# A minibinder against a bacterial CHRD domain-containing protein

The starting design is a 79-residue minibinder that lays its sheet against strands and loops of a bacterial CHRD domain-containing protein. All structures and outcomes here are computed, not measured.

Target: MNGTITKSLAVAFCIFGFSSLSYAGHTNHVLTANLDGDQMVGTEGDGNGMGKAYVFGIDGDPKTLCYVLEVEDIQTVPVKEGMAAHIHEARKGMNGSPVAVLAGPEDGDAADCLTEGEKGKFPTGETGIVQRILANPDDFYINVHNPEHPEGAVRGQLHGKHDMKM

Starting binder: MKKLNLKLGDIKIKKAMLLPANDGKSIVMVELEDGSGHFLVINKKDEILNAVPIGDDPEKQKEIVKLFKEYMKDNQVLV

Modelled complex:
Amino acid sequence: MNGTITKSLAVAFCIFGFSSLSYAGHTNHVLTANLDGDQMVGTEGDGNGMGKAYVFGIDGDPKTLCYVLEVEDIQTVPVKEGMAAHIHEARKGMNGSPVAVLAGPEDGDAADCLTEGEKGKFPTGETGIVQRILANPDDFYINVHNPEHPEGAVRGQLHGKHDMKM
Amino acid sequence: MKKLNLKLGDIKIKKAMLLPANDGKSIVMVELEDGSGHFLVINKKDEILNAVPIGDDPEKQKEIVKLFKEYMKDNQVLV
């Protein structure tokens, strides 16, 4: 009942005196997604395409989301020529609106950290969207678009630590 | 994405990669030979903003962070 209240590192580390709520804005694990074309819903994806994504937060910064995205065997082009990647909000088997704008993997991979309030990064403007993604991976998926598959070449649902592989 | 020749004490590293990110951040991916992995987010002041394990080994995570801080004292990590 009282096990989360006080920790030994009180200064800038927000431990047990503050740990449960000072910044519950990170996870101690990485979320993953395995992307392929067969996971597209209502449209045909790239039957040869594959991808892997890793999504995680920053300690003490509940408004920042970091990711690494890798793709294989899909058309890659510069972003201004039609490559795009997003996190969408929907459960497996459903389509949903984008909630985060990722860098398009123009050369097969992309990585970044996105902070709420940055222009164009979290299009809904929802305060707390980063924490909602990190806490509810099953409600979100990653989709990568290219000109050959403008609705999406590959897609994958986010998962917690039980599906993690490196 | 850039391969790193990272040496962290006696820890057996299978591979390590550097991935640039916005706002002066970089992501370091470390895969150990025991199959575990870690992501470290660093800034251009060589400060670790976050360290996240793949798996549930917080003691290994602390060890990685400690050794990486020691590594950065004598080695520049490209960001």

At the centre, binder Leu19, Ile27, Phe39, Val41 and Val52 cover a hydrophobic patch formed by target Val30, Tyr54, Phe56, Val68 and Ala111. Around it, binder Asn22 hydrogen-bonds to target Asp112, binder Asn50 to the backbone of target Gly57, and binder Asp56 forms a salt bridge with target Lys161. Each mutant is made from the best binder so far, the working design.

## 1. L19F+N50G+G55N

L19F+N50G+G55N greatly improves predicted affinity. On the first strand, Phe19 keeps leucine's contacts with target Val68 and Ala111 and also reaches Glu70 and Asp109. Binder Gly50 gives up the hydrogen bond, and Asn55 makes no lasting contact. The ring's broader coverage is the likeliest benefit, though it is not tested alone. This becomes the working design.

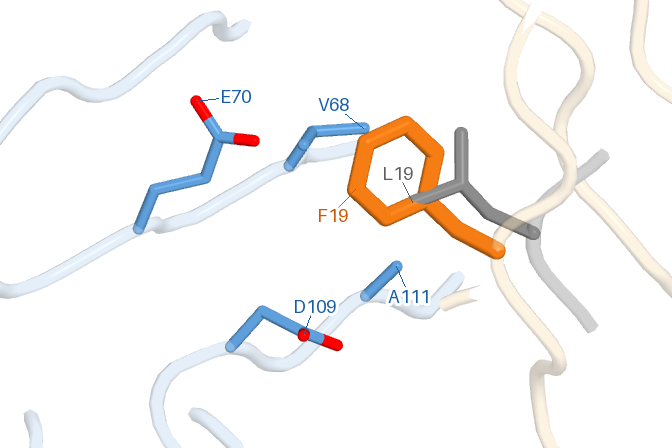
L19F beside target Val68, Glu70, Asp109 and Ala111, with the old side chain gray, the new orange and the target blue. Each close-up shows one of several predicted models, with close polar atoms joined by dashes; the description keeps to bonds found in a majority of the models.

## 2. M1G+F19K

With M1G+F19K, the binder is predicted to hold the target far less firmly. Gly1 still hydrogen-bonds to target Asp109, but the pose shifts and Lys19 moves to target Phe56 and Gly57. A charged chain probably substitutes poorly for the ring over nonpolar surface.

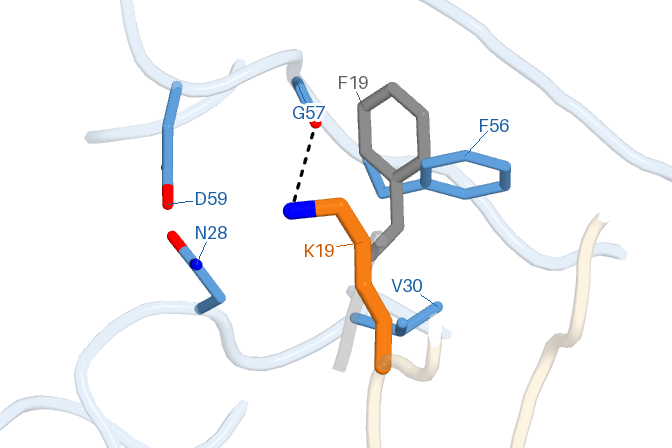
F19K near target Phe56 and Gly57, with the old binder laid onto the new pose.

## 3. A21G+P58E

A21G+P58E moves computed binding upward. Gly21 only grazes target Asp112, and Glu58, in the binder's helix, has no steady partner on the target. Binder Lys25 and Ile27 pick up target Cys113, but the substituted residues' own contacts do not explain the gain. Both substitutions are carried forward.

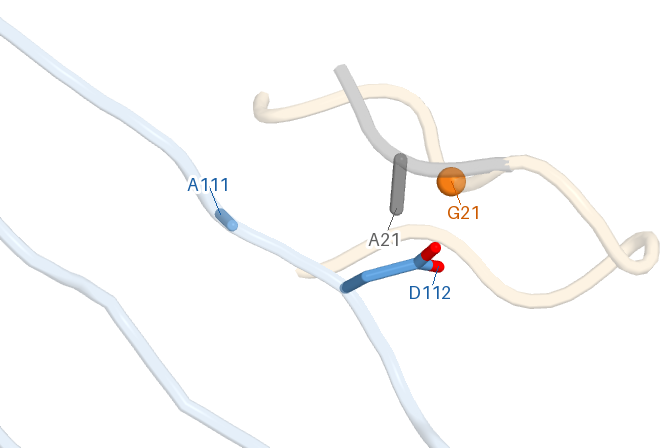
A21G beside target Ala111 and Asp112.

## 4. F19I+D46G

F19I+D46G sharply worsens predicted affinity. Ile19 touches target Val68 and Ala111, as the ring does, and binder loop position 46 stays clear of the interface. The contacts say little here: a branched side chain may fit less well, or glycine may loosen the loop.

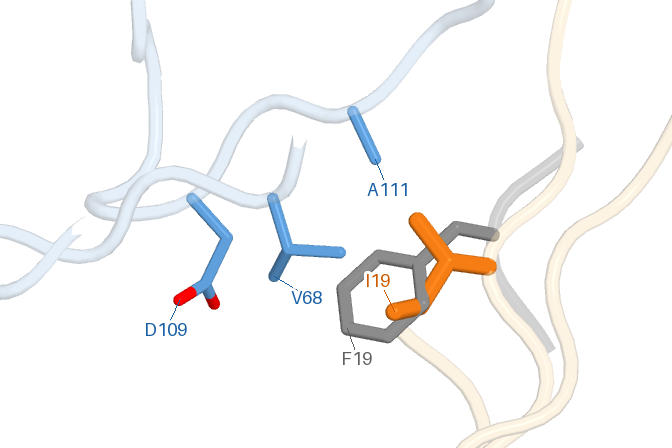
F19I beside target Val68, Asp109 and Ala111.

## 5. M1I+I27H

With M1I+I27H, the modelled grip is much weaker. Ile27, on the second strand, lies against target Phe56, Val68 and Cys113; His27 instead meets Ile58 and Asp59 in a different pose. Binder residue 1 moves from target Asp109 to Asp112. The hydrophobic centre plausibly resists burying a polar ring.

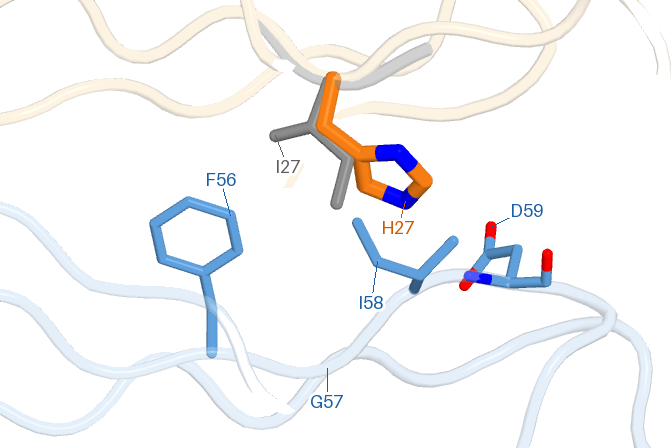
I27H near target Phe56, Ile58 and Asp59, with the old binder laid onto the new pose.

## 6. K25R+V41F

K25R+V41F sends computed binding steeply downward. Arg25 loses lysine's packing against target Ile58 and Cys113, while Phe41, on the third strand, keeps target Phe56 and Ile58 but loses Cys113. Binder Asn22 also loses its backbone hydrogen bond, so the added bulk may wedge this edge apart.

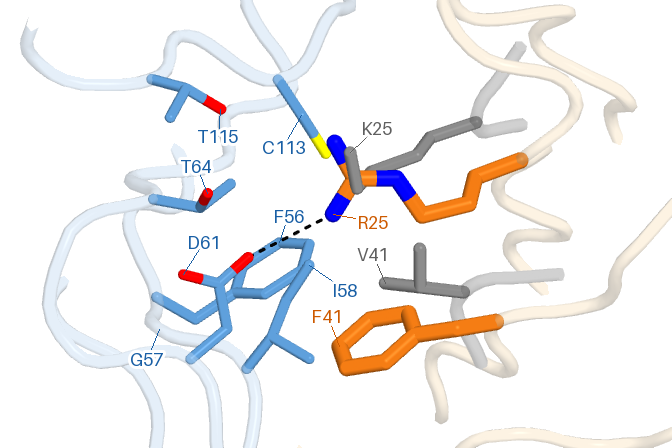
V41F and K25R near target Phe56, Ile58, Thr64 and Cys113.

## 7. F19L+D56R

After F19L+D56R, predicted affinity is much worse. The pose shifts, and Leu19 retains target Val68 but not Ala111. Binder Arg56 gains a hydrogen bond to target His29, which does not rescue the pair. Either the missing ring or the reversed charge could be responsible.

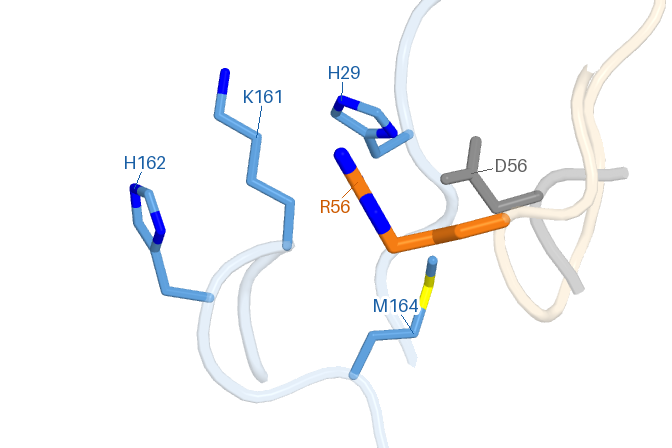
D56R near target His29 and Lys161.

## 8. I27V+P53F+I54Y

With I27V+P53F+I54Y, the binder is expected to hold far less firmly. The shorter Val27 loses target Cys113, Phe53 merely brushes the stretch around target Thr27, and binder Tyr54 leaves target Tyr54 for Met164 and Lys165. The shifted pose seems to trade central packing for peripheral contacts.

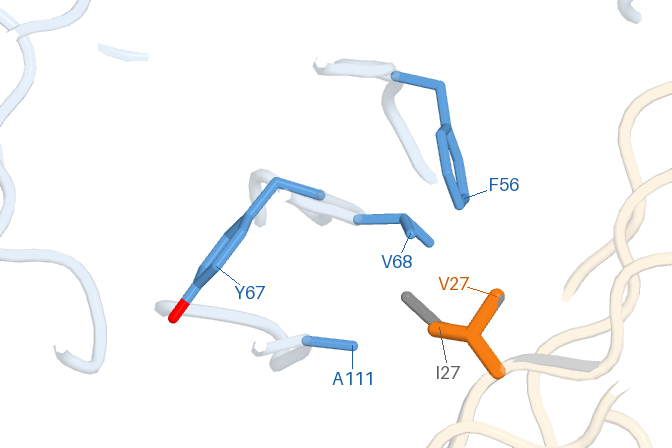
I27V near target Phe56 and Val68, with the old binder laid onto the new pose.

## 9. G21A+F39L

For G21A+F39L, computed binding goes up. The restored Ala21 methyl rests on target Asp112. Leu39, on the third strand, keeps target Val30, Tyr54 and Phe56 while releasing Val68. Binder Phe19 regains target Glu70 and Asp109, and binder Met29 gains target Tyr54, suggesting that the sheet settles better. Neither substitution can be credited alone, and both enter the working design.

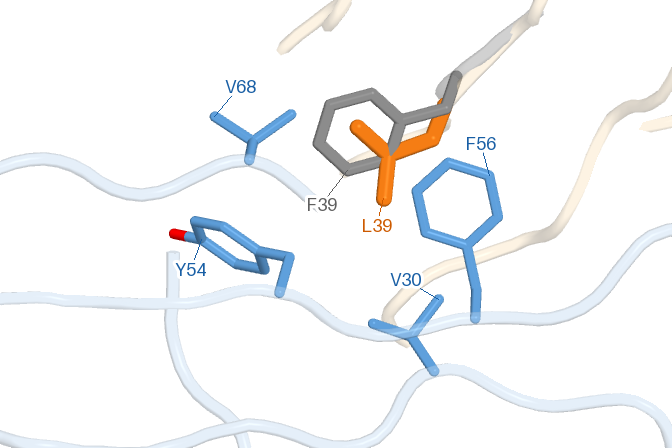
F39L among target Val30, Tyr54, Phe56 and Val68.

## 10. F19D+E58P

F19D+E58P greatly worsens predicted affinity. Asp19 keeps only target Ala111 as the pose shifts, while binder position 58 remains out of contact. A short carboxylate probably both uncovers target Val68 and is repelled by nearby Glu70 and Asp109.

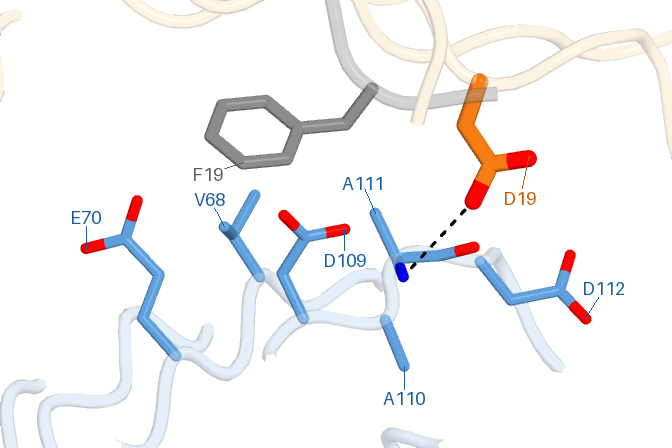
F19D near target Val68, Glu70, Asp109 and Ala111.

## 11. F19Y+L39H

With F19Y+L39H, the modelled hold is far looser. Tyr19 hydrogen-bonds to target Glu70 but loses Asp109, and His39 loses target Val30. Histidine on the hydrophobic patch is a reasonable suspect, although the tyrosine hydroxyl may carry its own cost.

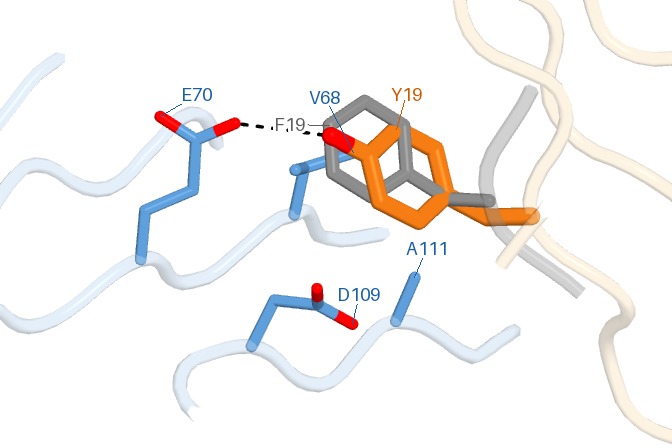
F19Y beside target Val68, Glu70, Asp109 and Ala111.

## 12. M29L+L39W

For M29L+L39W, computed binding falls steeply. Leu29 loses methionine's contacts with target Tyr54 and Met166. Trp39 keeps leucine's partners and adds target Val68, yet binder Met1 and Phe19 both leave target Asp109. Lost reach at 29 or crowding at 39 could account for this.

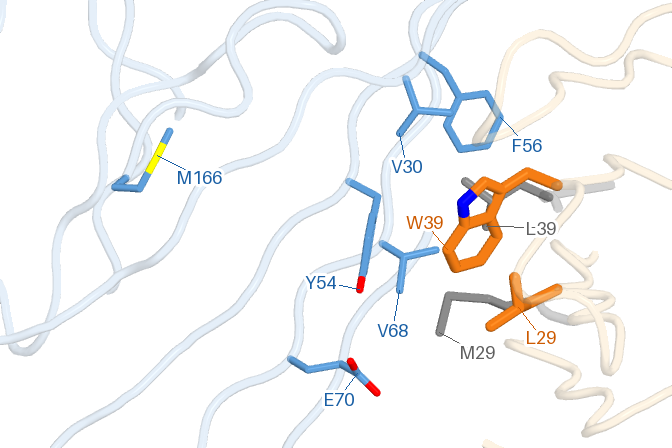
L39W and M29L near target Val30, Tyr54, Phe56 and Met166.

## 13. G37L+D56Q+Q61L

G37L+D56Q+Q61L leaves predicted affinity much worse. Leu37 gains target Tyr54, but neutral Gln56 cannot keep the salt bridge to target Lys161, and binder Glu31 and Ile54 lose target Met166. These losses may outweigh the new packing. Leu61, in the binder's helix, makes no lasting contact.

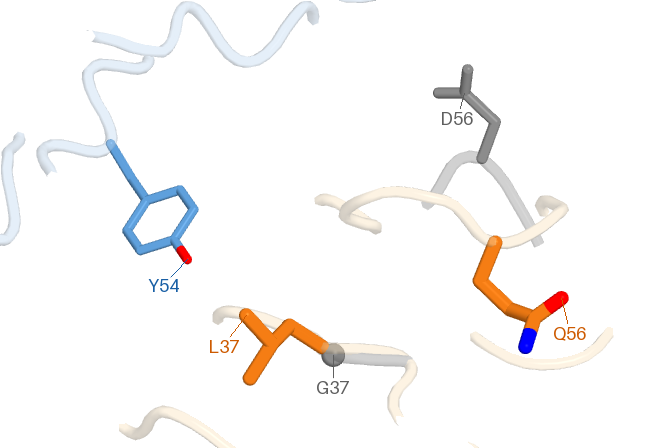
D56Q and G37L with target Tyr54, the old binder laid onto the new pose.

## 14. E31K+G37D+V65I

With E31K+G37D+V65I, the binder is predicted to hold much less firmly. Lys31 gives up target Met166 and only skims Glu70, forming no salt bridge as the pose shifts. Binder Asp37 and Ile65 find no steady partners. The altered charges may unsettle the sheet's position.

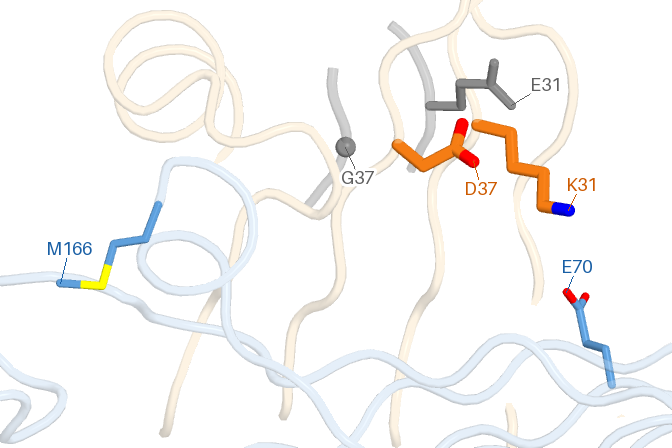
E31K and G37D near target Glu70 and Met166.

## 15. N55H+D56E

N55H+D56E moves computed binding downward. Binder His55 has no steady contact, and Glu56 loses the salt bridge to target Lys161 despite keeping the charge. Side-chain length may matter in this loop, or the neighbouring histidine may reorient it.

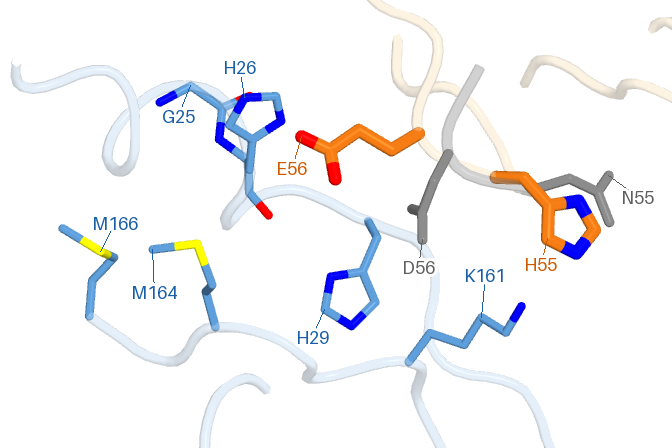
D56E and N55H near target Gly25, Lys161 and Met164.

## 16. M1N+A21V+P53W

M1N+A21V+P53W sharply lowers predicted affinity. Asn1 hydrogen-bonds to target Asp109, Val21 adds target Ala111, and Trp53 reaches target Asn28 and His29. However, the pose shifts, separating binder Phe19 from target Glu70 and binder Glu31 from target Met166. The larger side chains perhaps displace the sheet.

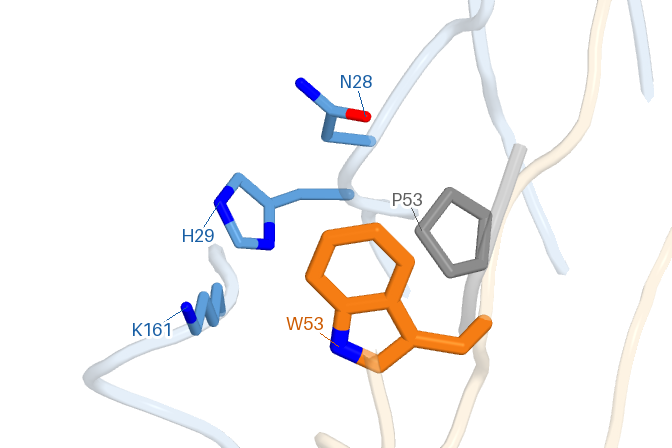
P53W near target Asn28, His29 and Lys161.

## 17. F19Q+M29R+L49I

With F19Q+M29R+L49I, the modelled grip weakens. Gln19 keeps only target Ala111, Arg29 swaps target Tyr54 and Met166 for a salt bridge to Glu70, and Ile49 settles against target Ile58. In the shifted pose, these gains apparently fail to repay the lost hydrophobic packing.

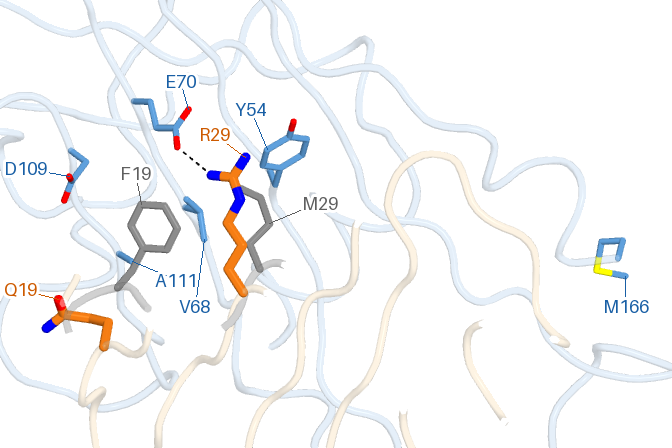
F19Q and M29R near target Tyr54, Glu70, Ala111 and Met166.

## The resulting design and what the target wants

The best design is mutant 9, which carries L19F+F39L+N50G+G55N+P58E relative to the start. It is predicted to bind far better, with a confidently modelled interface.

Final binder: MKKLNLKLGDIKIKKAMLFPANDGKSIVMVELEDGSGHLLVINKKDEILGAVPINDDEEKQKEIVKLFKEYMKDNQVLV

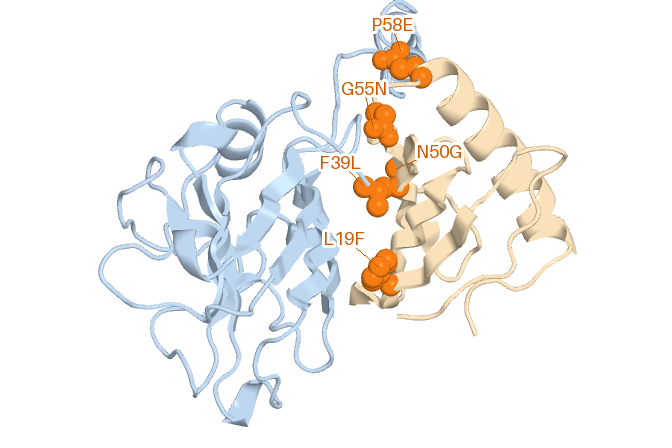
The final complex, with the target pale blue, the binder pale orange and side chains that differ from the start as orange spheres.

The predictions favor a nonpolar sheet face over target Val30, Tyr54, Phe56 and Val68, supplied by binder Ile27, Leu39, Val41, Val52 and Ile54, with flexible Met29 reaching target Tyr54 and Met166. At binder position 19 they favor phenylalanine, spanning target Val68, Glu70, Asp109 and Ala111. Every mutant that replaces it fares worse, though each also carries other substitutions.

At the rim, the models favor a small residue at binder position 21, Asn22 hydrogen-bonded to target Asp112, and Asp56 paired with target Lys161. They argue against polar or charged groups on the central patch, extra bulk at binder positions 39, 41 and 53, and new hydrogen bonds or salt bridges bought at the expense of central packing.